Target, a chemotaxis protein from Pseudomonadota (possibly a single domain of it): MTEEEVCAEGVAKIVVDLTGLLAALQSATIPGKPWQRQLLRDLDEADTHLQILRLTIAMNRRDDEVLSAARSLTSVLTRAASTIGRGRADQGTRDATRLLAGLAKELHARLEAYAE

Starting design, a 91-residue minibinder: MSLIDLFLSFVKELYEEKKKLKGGYAKAQKKMKKKARKELKAVAAAEAASENMSEEEKERRRQMLKILILFFENLVDEVLATEEEERRRRQ

Predicted starting complex, target first:
């Protein structure tokens, strides 16, 4: 397996994990309390950026549009994790949101290295 | 069955159980948490045995497992809480 194929495989695996964890959080977060509703809005925005990434990565693109989507995804999830971390959310929700942000950051870093 | 697919099936099972029960949730809470913890760990162990998984990916999956178990256990408590118990927690 070439170095380029290993890099592409690593990116794809992170995208699969992001997609799964995002779906889990969206599915299991009750739309009741204000912090829950805000989290769901942030996750919905994150999902928009993730779908752009999934499409563009499937097209084997490595341009500024891909990097912009990765940056936006990371920004939204980092903000969400920070907000949840200071709020009333249970530890599981806090940890899940933090992991999402970390995966997005890792994905963005890999995509930046790949584009260079 | 993936770790995420199993987690989502437990979330579905939780909401179906809530529809059936009219109170006395403590036994159901304990049973659901125990079952989910056992089965999520088993699926994660099977995934970790894959020869195609890098050490970085294995660590990510361990983090996901820990978080999903905690998240489900807290969800069980929230979903199966009585209306009165929920008011007390908010105050």

The site on the target was mostly helical. It ran from the charged K13 and D17, across a largely nonpolar stretch including G20, A24, L25 and A28, to I30 and Q36. Alongside lay a second strip, from D90 through G92, A96 and L99 to E106 and R110. The binder laid its third helix along this surface, with I4 and F7 reaching in from its first helix.

All structures and outcomes here were computed, and none was confirmed by experiment. Each edit was made on the reference, meaning the best design up to that point.

## Trial 1: M64F

With M64F introduced, the predicted verdict for binding was a large impairment. M64, in the binder's third helix, had rested against target D17, and the variant could not be placed on the target with confidence. A rigid aromatic ring may not have fitted where flexible methionine did. The starting design remained the reference.

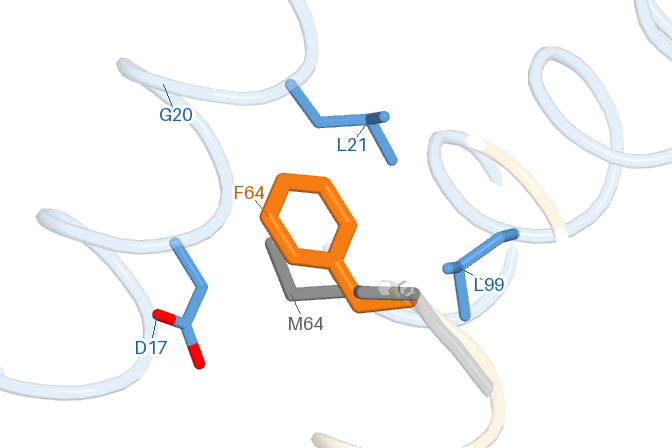
M64F laid onto the earlier design's pose near target D17, G20, L21 and L99, with the old side chain gray, the new one orange and target residues blue. Only one of the repeated predictions is pictured each time, with dashes for its possible hydrogen bonds; a bond that most other predictions lack is treated as absent in the text.

## Trial 2: E57G

E57G made predicted binding weaker. The binder's E57, early in the third helix, had lain against target K13 and formed a salt bridge with it, whereas glycine held no lasting contact. Binder N52 also lost its backbone hydrogen bond to K13, and binder F7 left target A28. Removing the side chain and loosening the helix with glycine could both have contributed. The edit was dropped.

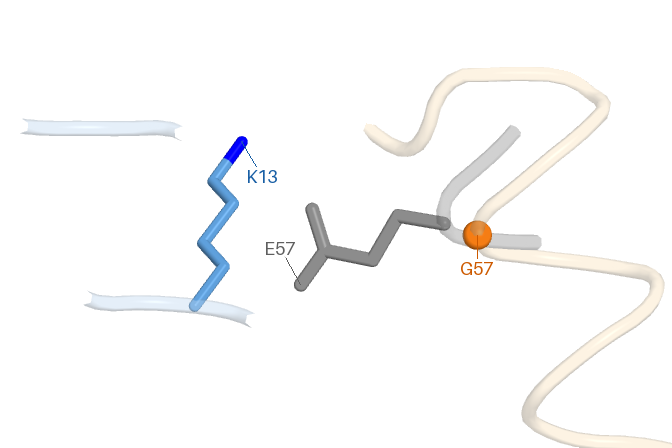
E57G beside target K13.

## Trial 3: E78I

By the model's reckoning, the E78I variant was a far weaker binder than the reference. E78, late in the binder's third helix, had touched target I30 and hydrogen-bonded to target Q36. The variant gave no reliable bound structure. Isoleucine cannot make that side-chain hydrogen bond, which suggested that this end of the interface needed a polar partner. E78 stayed.

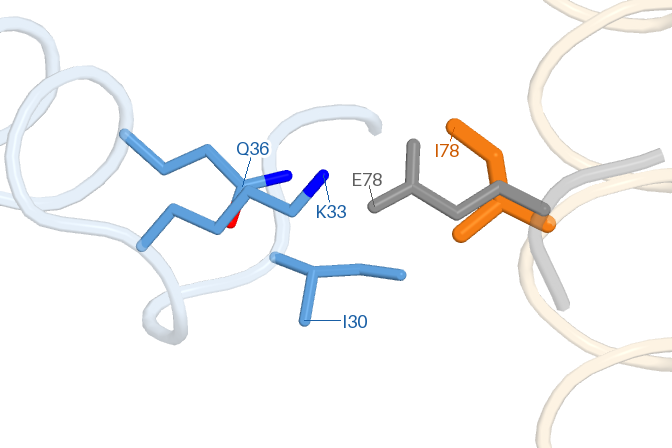
E78I with target I30, K33 and Q36.

## Trial 4: L65A

Set against the reference, L65A came out far better in predicted binding. Neither leucine nor alanine at this third-helix position kept a contact with the target. Elsewhere, binder L70 drew back from target Q91 and G92, and binder L75 from target A28, so the contacts did not explain the gain. The smaller residue may have changed how the binder's own helices settled together. L65A was carried forward.

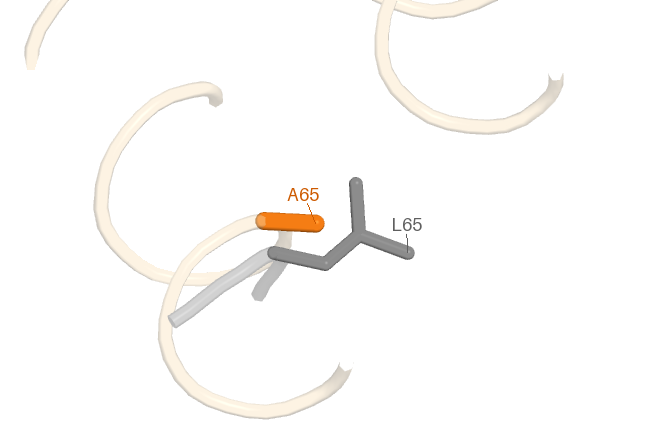
L65A, with no target residue near enough to be drawn.

## Trial 5: L70K

Binding was next modelled for L70K, and the result was a loss relative to the reference. L70, in the binder's third helix, had only grazed target Q91, G92 and D95. Lysine lay against G92 but formed no salt bridge with D95. A plausible cost was a positive charge brought to the interface without a partner. The edit was not kept.

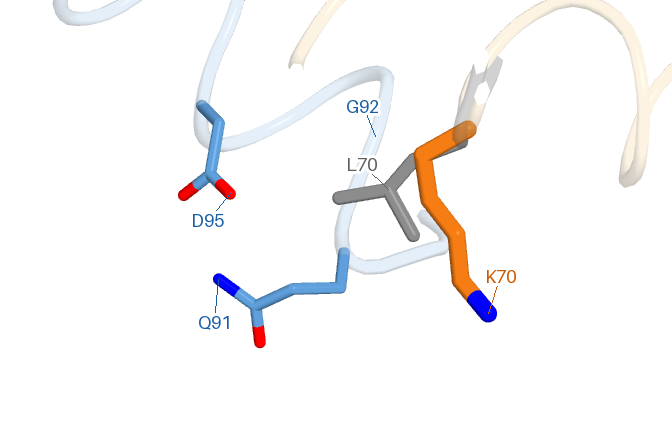
L70K with target Q91, G92 and D95.

## Trial 6: Q29R

When Q29R was introduced, the computed verdict was improved binding. Position 29 sat in the binder's second helix, and neither glutamine nor arginine engaged the target consistently. The contacts offered no explanation, though an effect on the binder's fold or overall charge was possible. Q29R joined L65A in the reference.

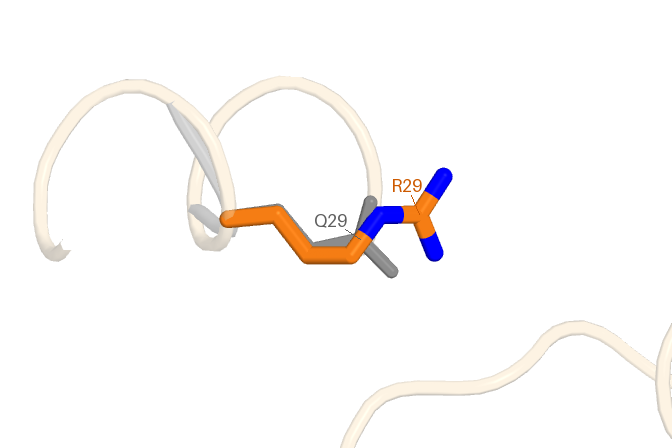
Q29R, which had no target residue close enough to draw.

## Trial 7: F71L

F71L made the modelled binding stronger. In the middle of the binder's third helix, leucine covered the same target residues as phenylalanine had: L25, A28, G92 and T93. Binder L70 regained target Q91 and G92 and binder L75 returned to target A28, while binder F7 lost A28. The smaller, still hydrophobic side chain probably let the helix sit closer on a patch lined with small residues. The reference now carried Q29R + L65A + F71L.

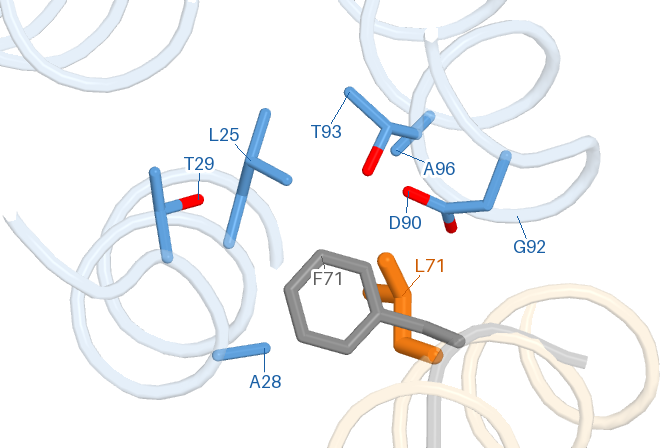
F71L among target L25, A28, T29, D90, G92, T93 and A96.

## Trial 8: L70P

The model rated the L70P variant about as good a binder as the reference. Proline gave up the leucine's contacts with target Q91 and G92. Meanwhile binder F7 reached target A28, binder V11 reached target S27, and binder R60 reached target I14. These may have offset the loss, although proline within a helix normally risks distorting it. The reference was unchanged.

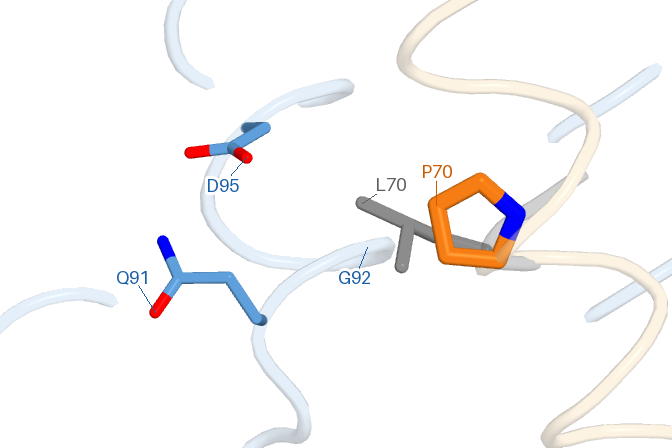
L70P beside target Q91, G92 and D95.

## Trial 9: R61L

Compared with the reference, R61L was about equivalent in predicted binding. The binder's third-helix R61 had formed a salt bridge with target D17, and leucine made no sustained contact. Neighboring binder R60 kept its own bridge to D17 and gained one to target E106, which may have made R61 dispensable. The edit was not adopted.

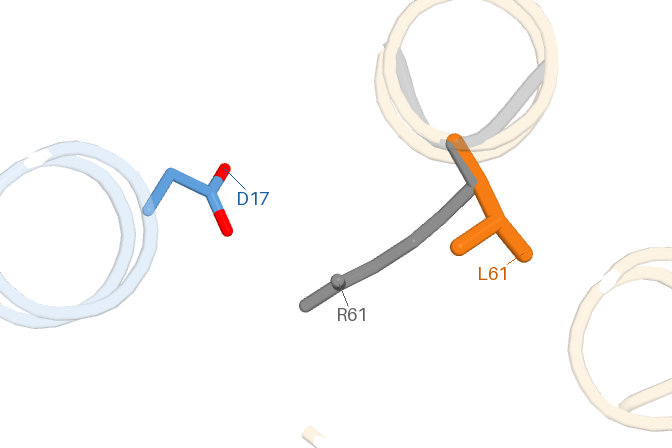
R61L near target D17.

## Trial 10: F7L

For F7L, the computed result was parity with the reference in binding. Both phenylalanine and leucine reached from the binder's first helix to target A24. Covering that small methyl side chain apparently did not require an aromatic ring. F7 was retained.

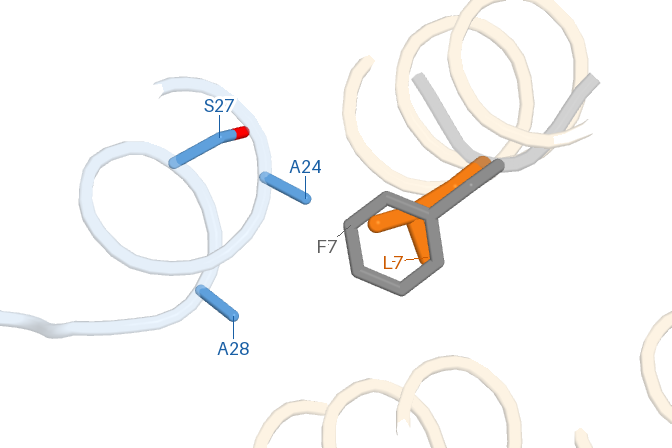
F7L with target A24, S27 and A28.

## Trial 11: L70T

With L70T in place, the predicted verdict for binding was no real change. Threonine kept the binder's contact with target G92 and lost the one with target Q91. As with proline, giving up some of the leucine's reach seemed to cost little, and a small polar group was tolerated where charged lysine had fared worse. The reference stood.

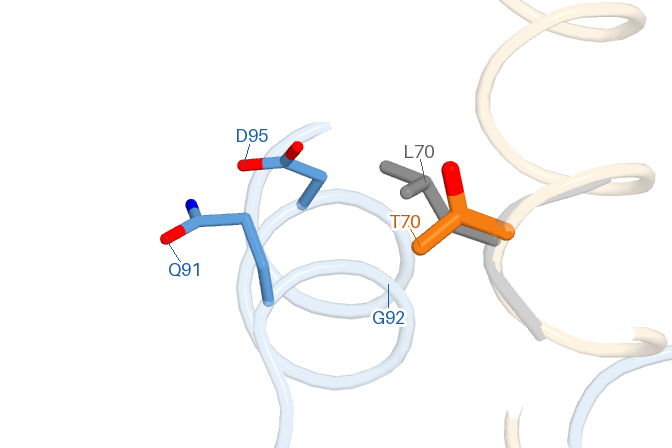
L70T next to target Q91, G92 and D95.

## Trial 12: E57K

E57K left predicted binding much the same. Reversing the charge removed the salt bridge to target K13, which the new lysine only brushed, while binder R60 gained a bridge to target E106. The earlier loss with glycine was therefore hard to blame on the K13 bridge alone. A long, helix-friendly side chain may have mattered more than its charge, although the two edits were made on different references. E57 stayed.

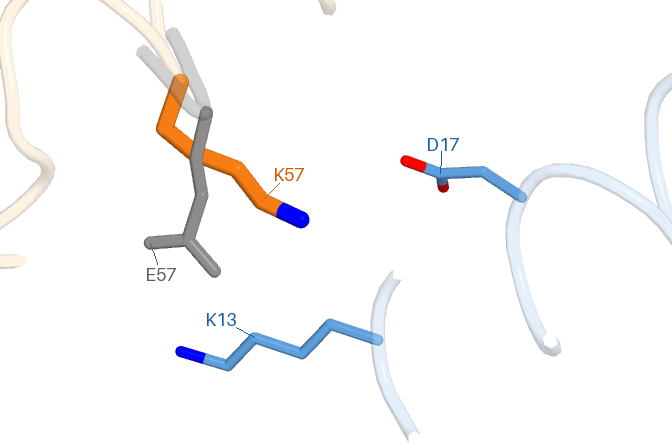
E57K with target K13 and D17.

## Trial 13: I4Q

By the model's estimate, the I4Q variant bound about as well as the reference. Near the start of the binder's first helix, glutamine lay over target G20 as isoleucine had, and binder F7 picked up target A28. Glycine leaves the target's backbone exposed, and either a polar or a nonpolar side chain seemed able to cover it. The edit was set aside.

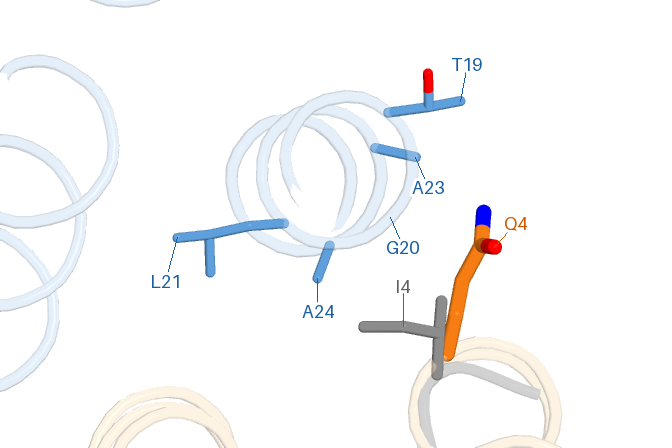
I4Q facing target T19, G20, L21, A23 and A24.

## Trial 14: R60E

Against the reference, R60E came out roughly level in modelled binding. The binder's third-helix R60 had touched target D17 and L103, with a salt bridge to D17. Glutamate bridged to target K13 instead. Binder M64 shifted from target D17 to L21, binder Q63 lost target L99, and binder E56 no longer sat near the like charge of target E106. With both charges available nearby on the target, one pairing apparently substituted for the other. R60 was kept.

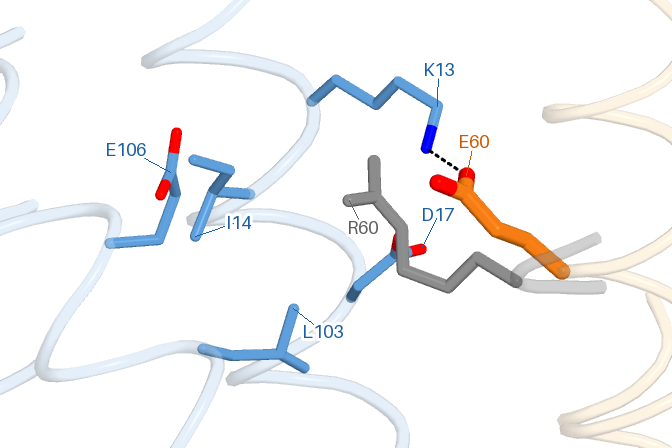
R60E with target K13, I14, D17, L103 and E106.

## Trial 15: L70I

Binding was computed for L70I, and it was about on a par with the reference. Like threonine, isoleucine at this binder position touched target G92 but not Q91. Every uncharged replacement tried here had been tolerated, which pointed to lysine's charge or length as its drawback, though lysine was tried on an earlier reference. L70 remained.

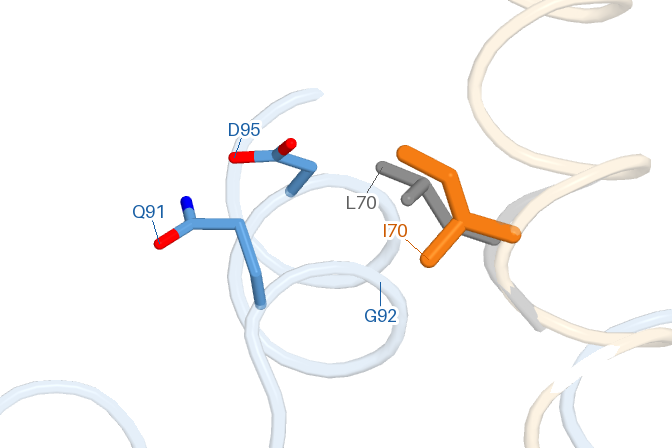
L70I alongside target Q91, G92 and D95.

## Trial 16: E56Y

On introducing E56Y, the prediction for binding was essentially unchanged. E56, near the start of the binder's third helix, had sat close to the similarly charged target E106. Tyrosine replaced that pairing with a hydrogen bond and direct contact to E106. The chemistry looked more favorable, but at this end of the interface water may have screened the repulsion already. The edit was not carried forward.

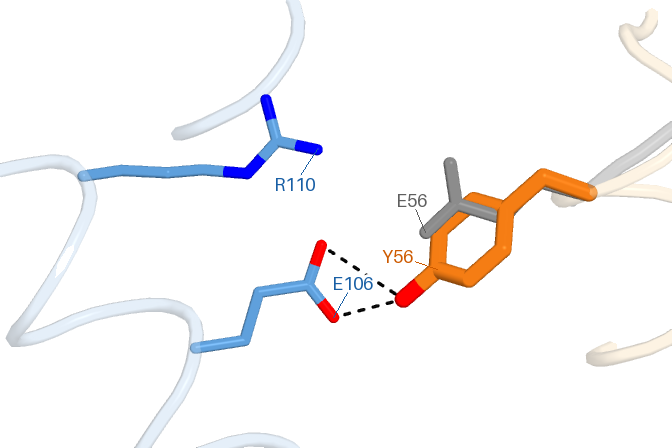
E56Y with target E106 and R110.

## Trial 17: L8Y

L8Y made no appreciable difference to predicted binding. L8, in the binder's first helix, had only skimmed target A23, A24 and S27. Tyrosine settled against A23 and S27 and hydrogen-bonded to the backbone of A23. The added contact brought no benefit, perhaps because a hydrogen bond at the rim merely replaces one to water. The reference did not change.

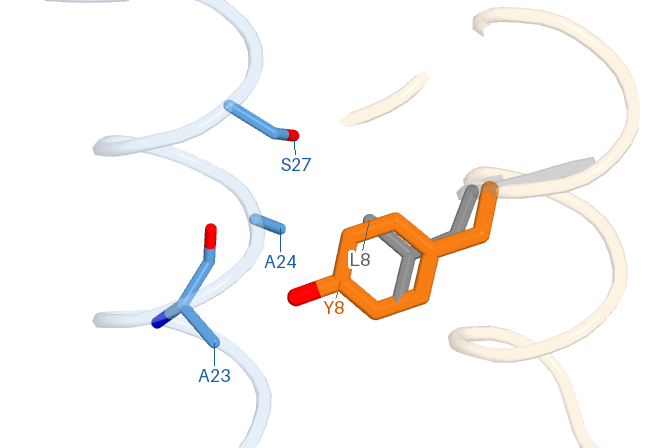
L8Y with target A23, A24 and S27.

## The final design

The best design was Q29R + L65A + F71L. It was predicted to bind far better than the starting design, with a confidently modelled interface. Only F71L altered a residue in regular contact with the target.

Final sequence: MSLIDLFLSFVKELYEEKKKLKGGYAKARKKMKKKARKELKAVAAAEAASENMSEEEKERRRQMAKILILLFENLVDEVLATEEEERRRRQ

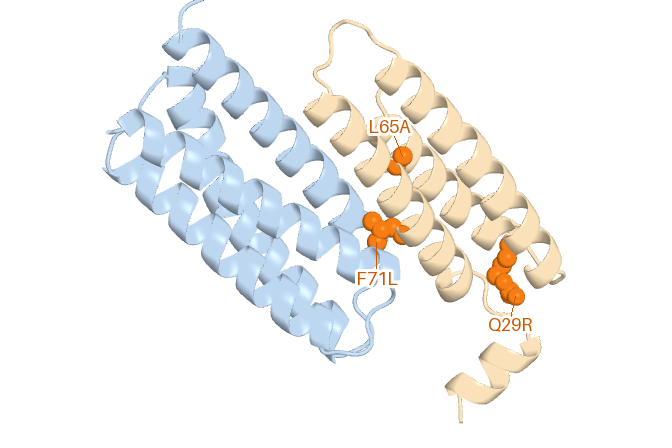
The whole final complex, with the target pale blue, the binder pale orange and the side chains that differ from the start as orange spheres.

## What the target wants

The predictions favored a helix laid along the site with a moderately sized hydrophobic center. Leucine suited binder position 71 better than phenylalanine, over target L25, A28, G92 and T93. At binder position 64, beside target D17, flexible methionine was strongly preferred to phenylalanine. At binder position 78, glutamate, hydrogen-bonded to target Q36, was strongly preferred to isoleucine. Binder I67 against target D95, A96 and L99, N74 hydrogen-bonded to target D90, and L75 against target A28 also formed part of the interface, but were never varied.

The charged end, around target K13, D17 and E106, was more forgiving. Single edits at binder positions 56, 57, 60 and 61 could remove or reverse a charge with little predicted effect, although position 57 appeared to need a side chain. Binder positions 4, 7 and 8 accepted the replacements tried, and position 70 accepted several uncharged ones. Extra hydrogen bonds at the margins brought no gain.

The predictions argued against phenylalanine at binder positions 64 and 71, isoleucine at 78, glycine at 57 and lysine at 70. They also favored attention to binder residues that do not touch the target, since alanine at 65 and arginine at 29 each improved modelled binding.